Nanobody substitutions at a site on signal peptidase I

This site on signal peptidase I mixes hydrophobic strand residues with charged side chains and exposed loop backbone, so a binder must cover nonpolar surface while satisfying the polar groups it takes away from water. All structures here, and all gains, losses and ties, are computed estimates rather than measurements.

Target: MSARTAPTRDSPWRRAWRTWILGALLPVWGLTTFGGTLARVDGDSMNETLRSGDVLLLLKYPRWLRAWGLSGVYPRRGDLVVFKGPQDSDYSYETLWGVRHRPYNIKRVLALAGDTVAVRDGRVEVNGRALLERYASEGFVSDQAAIRVPPGHLWVMGDNRRLGESLDSRAYGPVALRDVAGPADLRLWPRPGLIPR

Starting nanobody: ELQLVESGGGLVQAGGSLTVSCAASGSIRSITAMGWSRQAPGKERELVAEIFSKQKIHYADTVKGRFTISRDNAKNTLYLQMNSLKPEDTAMYYCAALQYKSFGLGNKKYWGQGTQVTVSG

In silico complex, binder last:
């Protein structure tokens, strides 16, 4: 008389819950918590690269690589960064409900620590060499004497170069790397894709 | 939305003085910088003065020493005191304000309707 093998049963609820929690909800939570966040562009300072109403995916991995000593190259000249303006500048603050805070902003990195930045004849110069700025709107840019970017800092400007459209390093000076929240490489809305450099 | 209303323009003889003002209303809590620009007939709009704080003021070279910008934060009013006026100062003068957006990324600039300043002589 051969013994019959009892059927093995997986609980449909245990399998489904484990599948959706471990296969979907946890990866989504992990990605949103450690991988990236969503942000909306509200304003014209980065026209025409980014327009008001654009929704971006802001990736967090460059901050982790930098904190671990693994990133040698972020941020680079020409990268878009999300950051808080300098703490020592009133230009970095706004008041909401009677409380001062430093809102996040988005600008393009034009110069890195050790670079010299100037504006001559309406053109931005880095280390004495005029930049070819395909992303910049046509407009007037006031001349500015050469400034050396301190260690651990970036020089940032908006792509909208029309008169007074961007509040950036021209007003509040260099931005500290510690205040950089991350890159802005991906647009999700209205047209998904990489943001043109 | 933030609204800007200029006033105080008019006709002034060369060498005279005039003060223009700009009242801000609406969403005023997030104004971080204000300024004056002007546009003469047939010319592009040019920056005249910007104020970011009492210590950070920028003037165009053509108006340095003659014009003074100031801001009354209690009244949310921007002033431009214009002294030693010249005929080339004749233009439409526009007030502008620049806001951070608390719930988004970027800056947005708002313009007033303008006030005419005419310098005769």
């Amino acid at each position: 008389m051969s013994a019959r093998t009892a059927p093995t049963r997986d609980s449909p609820w245990r399998r489904a819950w484990r599948t959706w929690i471990l296969g979907a909800l946890l990866p989504v939570w992990g990605l949103t918590t450690f991988g990236g966040t969503l942000a909306r562009v509200d304003g014209d300072s980065m026209n025409e690269t980014l327009r008001s109403g654009d929704v971006l995916l802001l990736l967090k991995y460059p901050r982790w690589l930098r904190a671990w000593g693994l990133s040698g190259v972020y941020p680079r000249r020409g990268d878009l960064v999300v950051f808080k303006g300098p703490q020592d500048s009133d230009y970095s603050y706004e008041t909401l409900w009677g409380v001062r805070h430093r809102p996040y902003n988005i600008k393009r990195v034009l110069a890195l620590a050790g670079d010299t930045v100037a504006v001559r004849d309406g053109r931005v110069e880095v280390n004495g060499r005029a930049l070819l700025e395909r992303y910049a709107s046509e407009g007037f840019v006031s001349d500015q004497a050469a400034i050396r970017v301190p260690p651990g800092h970036l020089w940032v400007m908006g792509d909208n170069r029309r008169l007074g459209e961007s509040l950036d390093s021209r007003a509040y000076g260099p931005v500290a790397l510690r205040d950089v929240a991350g890159p802005a490489d991906l647009r999700l809305w209205p047209r998904p894709g990489l943001i043109p450099r | 939305e933030l609204q800007l209303v200029e006033s105080g323009g008019g006709l002034v003889q060369a060498g005279g003085s005039l003060t223009v003002s700009c009242a801000a209303s609406g969403s005023i809590r997030s104004i971080t910088a204000m300024g004056w620009s002007r546009q003469a007939p047939g010319k592009e709009r040019e920056l005249v003065a910007e104020i970011f704080s009492k210590q950070k003021i920028h003037y165009a070279d053509t108006v340095k020493g003659r014009f003074t910008i100031s801001r009354d934060n209690a009244k949310n009013t921007l002033y431009l005191q214009m002294n030693s006026l010249k005929p080339e100062d004749t233009a439409m003068y526009y007030c502008a304000a620049l806001q951070y957006k608390s719930f988004g990324l970027g800056n947005k600039k708002y313009w007033g309707q303008g006030t005419q300043v005419t310098v005769s002589g």

Numbering is sequential along each chain and follows no antibody scheme.

1. S30G+L105I changes binder Ser30, which rests against target Glu94, and CDR3 Leu105, which nestles among target Ala39, Val82, Tyr104, Asn105 and Ile106. Predicted affinity falls. No reliable pose emerges, and this pair alone cannot apportion the blame.

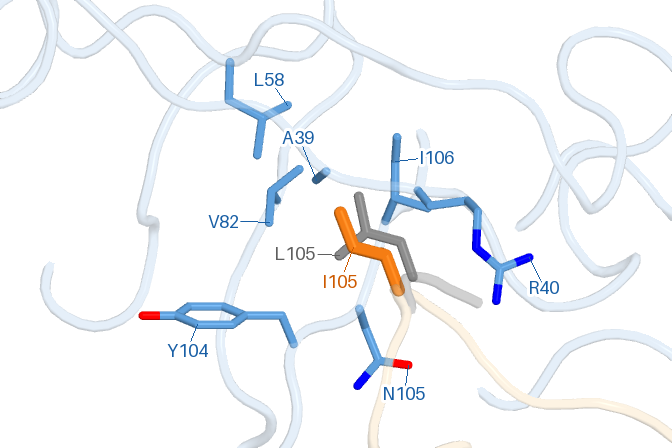
L105I near target Ala39, Val82 and Ile106, with the old side chain gray, the new one orange and target residues blue. Only one of the repeated predictions is pictured each time, with dashes for its possible hydrogen bonds; only those that persist from model to model count as bonds in the text.

2. F52L+S102R replaces CDR2 Phe52, lying against target Tyr91, Leu167 and Ala171, and CDR3 Ser102, hydrogen-bonded to target Glu94. The predicted effect is neutral, so the starting design stays. Leu52 makes a backbone hydrogen bond to target Tyr91 and Arg102 meets target Leu96, perhaps offsetting the lost contacts.

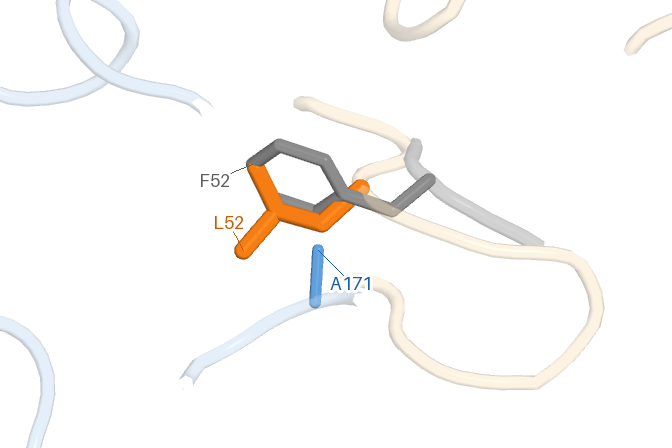
F52L beside target Ala171, with the old binder superposed on the new pose.

3. K56M+G104T alters CDR2 Lys56, which grazes target Ala171, and CDR3 Gly104, which skims target Arg40, Asp42 and Tyr104. The mutant ties in silico and is set aside. Met56 settles on Ala171 and Thr104 on Arg40 and Asp42, but contacts lost elsewhere in CDR3 may cancel the benefit.

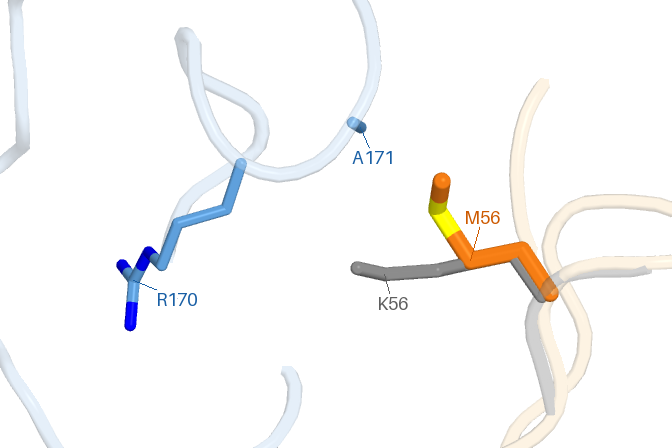
K56M near target Arg170 and Ala171, with the old binder overlaid on the new pose.

4. S30G alone removes the CDR1 side chain touching target Glu94. It underperforms in silico. With no dependable pose, the cause is uncertain; lost contact or a looser loop could contribute.

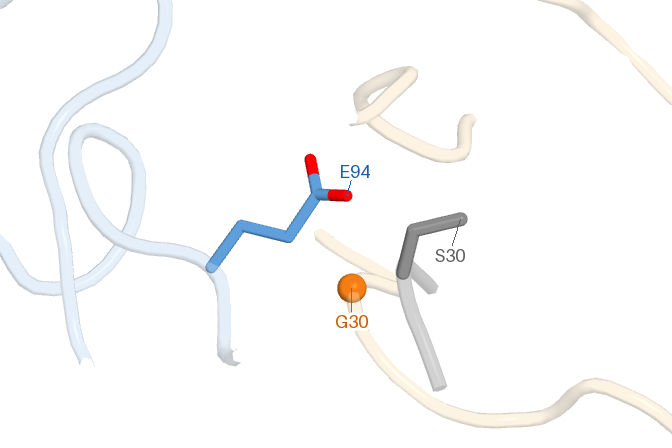
S30G beside target Glu94.

5. L105I alone reshapes the binder leucine whose backbone pairs with target Arg40 and Asp42. The result is a predicted loss, without a trustworthy pose. Isoleucine is similarly hydrophobic but branches nearer the backbone, which may spoil the fit or that pairing.

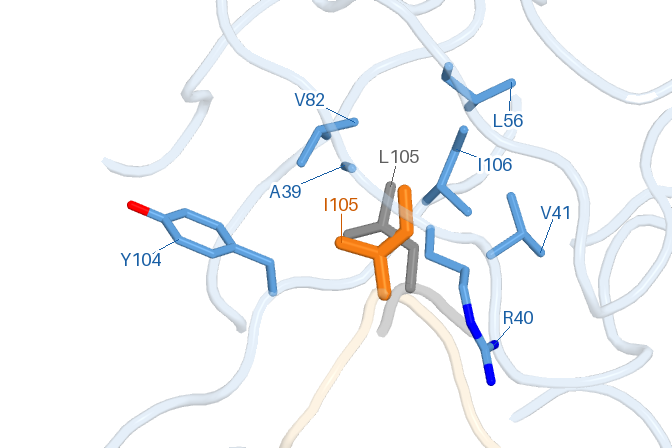
L105I among target Ala39, Arg40, Val82 and Ile106.

6. Y100K+N107V replaces CDR3 Tyr100, seated against target Ser92, Pro103, Asn105 and Leu167, and binder Asn107, hydrogen-bonded to target Lys107 and the Asp44 and Leu167 backbones. Predicted affinity falls sharply, and the binder cannot be placed reliably. Lost aromatic packing, lost polar bonds or both could be responsible.

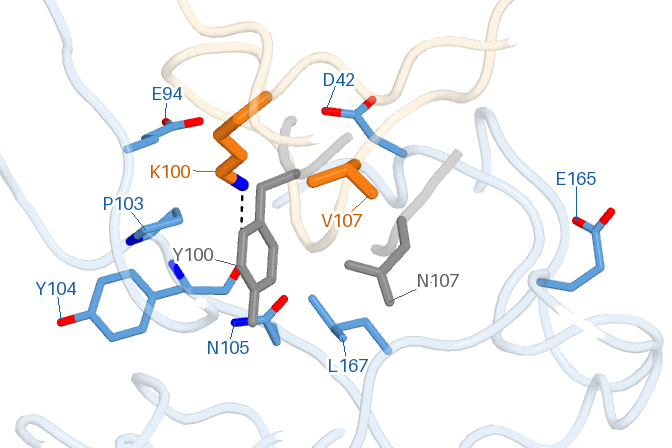
Y100K+N107V near target Pro103, Asn105 and Leu167.

7. Y100F removes only the hydroxyl from that binder ring beside target Pro103. Predicted affinity holds steady, and tyrosine stays. Phenylalanine keeps the old contacts and adds target Tyr91 and Tyr172, suggesting that the ring does most of the work.

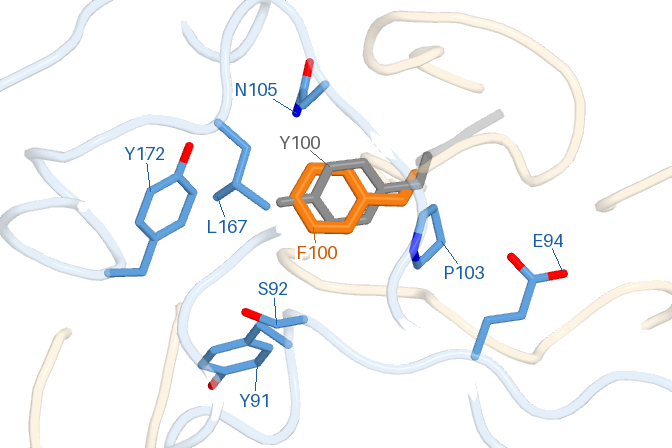
Y100F among target Tyr91, Pro103, Leu167 and Tyr172.

8. T32A+K108R changes CDR1 Thr32, which brushes target Leu167, and CDR3 Lys108, just within reach of target Gly43 and Asp44. The mutant outperforms in silico and becomes the best design so far. Ala32 remains peripheral, while Arg108 forms a salt bridge with target Asp42. That pairing of guanidinium and carboxylate is a plausible cause, although neither substitution is tested alone.

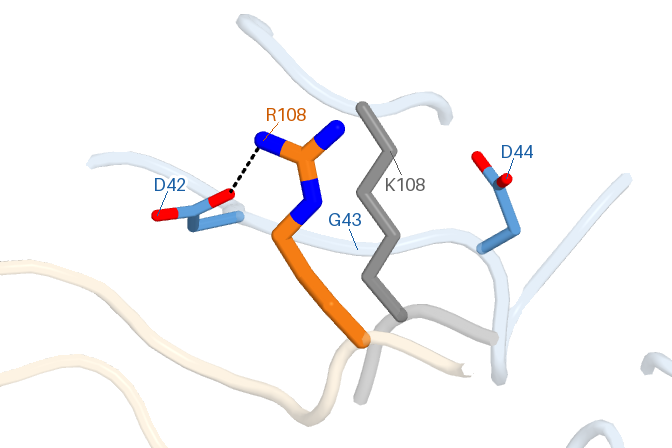
K108R near target Asp42, Gly43 and Asp44.

9. G106R+K109Y replaces binder Gly106, lightly touching target Asp42, Ser45 and the strand around Asn105, and binder Lys109, which bonds to the target's Leu163 backbone and Glu165 carboxylate. The predicted loss is large, and no convincing pose results. Arginine may not fit where glycine sits, and tyrosine cannot preserve the salt bridge.

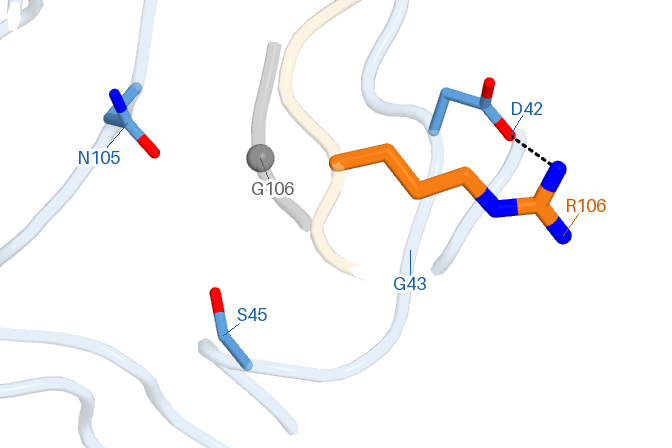
G106R near target Asp42, Ser45 and Asn105.

10. L98Y+K101R changes CDR3 Leu98, against target Leu167, and CDR3 Lys101, against target Asp42. Predicted affinity rises, and both substitutions carry forward. Tyr98 retains the Leu167 contact and hydrogen-bonds to the target's Gly164 backbone, while Arg101 forms a salt bridge with Asp42. Each adds a polar bond to existing packing, so either could account for the gain.

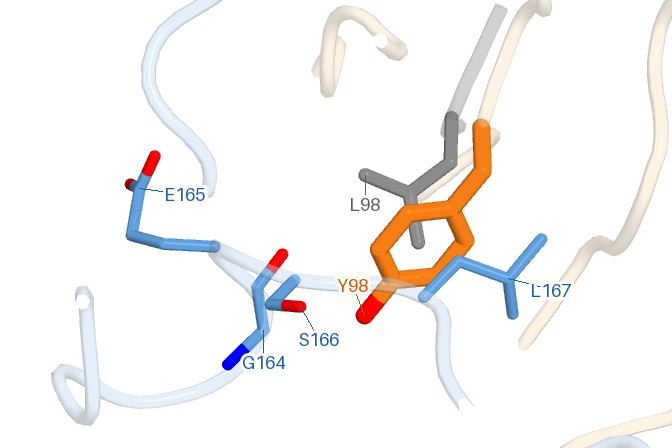
L98Y beside the target loop from Gly164 to Leu167.

11. N107E puts a carboxylate where binder Asn107 hydrogen-bonds to target Lys107. The predicted effect is positive, making this the best design so far. Glu107 forms a salt bridge with that lysine and hydrogen-bonds to target Asn105 and the Leu167 backbone. Its charge and longer reach probably suit this basic spot amid acidic neighbours, even though binder Lys109 loses its bridge to target Glu165.

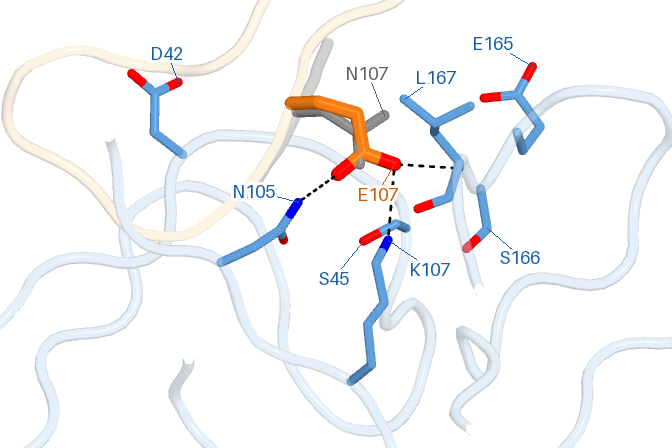
N107E among target Asn105, Lys107 and Leu167.

12. E50L+F52N changes binder Glu50, which grazes target Leu167 and Ala171, and binder Phe52, now against target Pro86, Gln87 and Tyr172. The mutant is inferior by the score. Leu50 meets Ala171, but Asn52 hardly reaches Tyr172, and binder Lys56 loses its hold there. Giving up the ring's packing may outweigh what leucine adds.

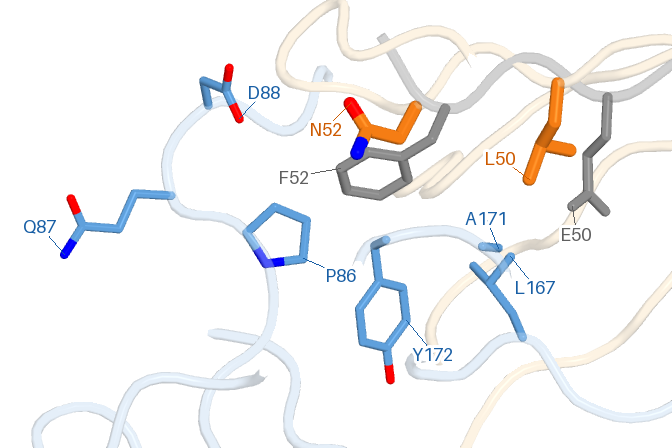
E50L+F52N near target Pro86, Gln87, Ala171 and Tyr172.

13. F52T+G104Y replaces the same binder ring, along with the glycine skimming target Arg40, Asp42 and Tyr104. The predicted effect is negative. The new tyrosine lies on Arg40 and Asp42, while Thr52 shifts to target Asp90 and Tyr91, and framework Arg71 and Asn73 lose their packing against Tyr91. Removing Phe52 is again a suspect, though leucine was tolerated there in an earlier pair and a different pose.

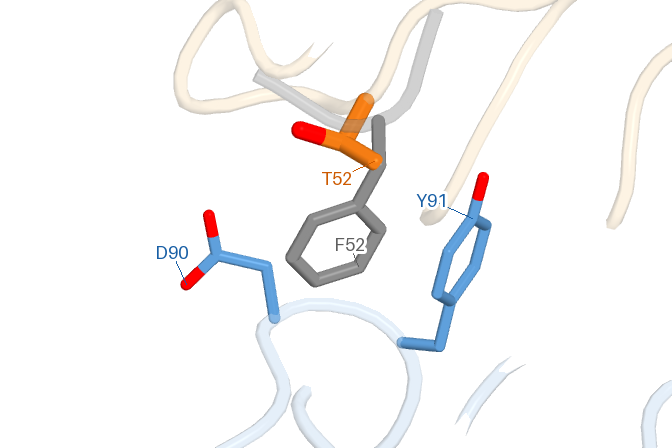
F52T near target Asp90 and Tyr91, with the old binder superposed on the new pose.

14. H58K+R108K changes CDR2 His58, which touches target Ala171 and bonds to the Arg170 backbone, and binder Arg108, which engages target Asp42 and Ser52. Predicted affinity is essentially unchanged, and neither is kept. Lys58 preserves the backbone bond, but Lys108 finds no stable partner. The contacts do not explain the tie, which cautions against crediting Arg108 alone for mutant 8.

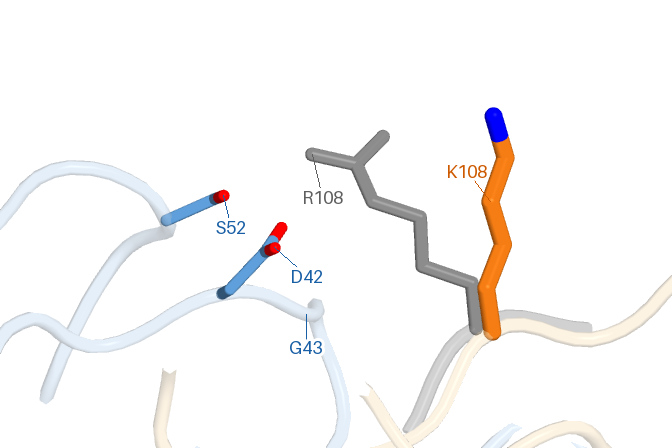
R108K near target Asp42, Gly43 and Ser52.

15. S30G removes the binder serine that now hydrogen-bonds to target Glu94. The mutant is level by the score, so serine stays. Gly30 only brushes target Tyr91 and Ser92. The remodelled CDR3 may now compensate for a substitution that the starting design tolerated poorly.

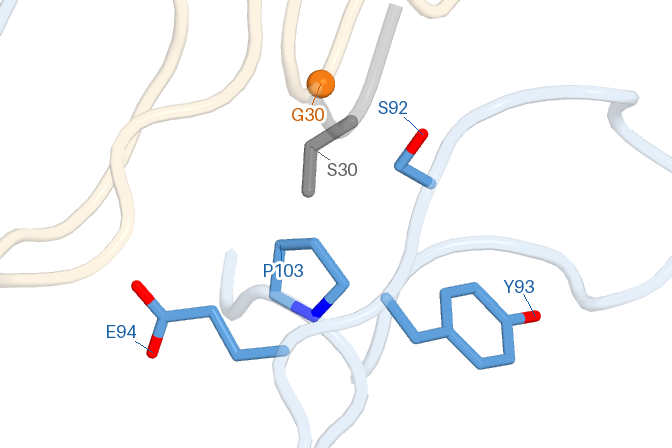
S30G near target Ser92, Tyr93 and Glu94.

The overall best is mutant 11, carrying T32A+L98Y+K101R+N107E+K108R. It is far superior to the start by the score, and its interface is modelled with confidence.

Final nanobody: ELQLVESGGGLVQAGGSLTVSCAASGSIRSIAAMGWSRQAPGKERELVAEIFSKQKIHYADTVKGRFTISRDNAKNTLYLQMNSLKPEDTAMYYCAAYQYRSFGLGERKYWGQGTQVTVSG

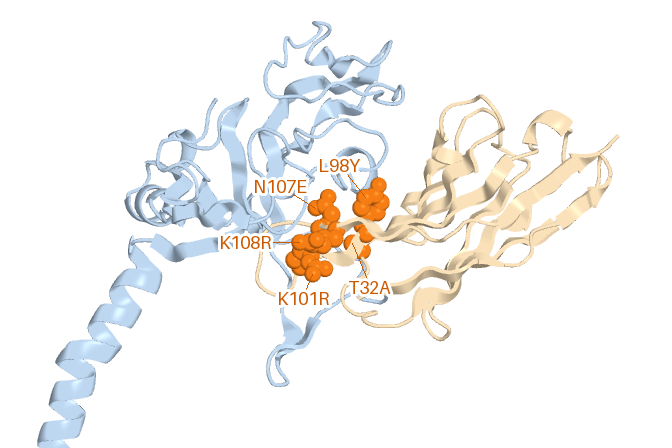
The final complex, with the target pale blue, the binder pale orange and side chains that differ from the start as orange spheres.

The predictions favor an interface carried by CDR3. Binder Leu105 sits against target Ala39, Val82 and Ile106, and an aromatic ring at binder position 100 covers target Pro103 and Leu167. Glutamate at binder position 107, facing target Lys107, gives the clearest individual predicted gain. Binder Tyr98, reaching the target's Gly164 backbone, and binder Arg101, facing target Asp42, are favored as a pair. So are binder Ala32 and Arg108, although that arginine may be replaceable.

The predictions also favor retaining binder Phe52, Gly106 and Lys109, on evidence from paired substitutions only. They argue against isoleucine at binder position 105, small polar residues at 52, and especially Y100K+N107V and G106R+K109Y. Glycine at binder position 30 brings no predicted benefit and is tolerated only in the improved design.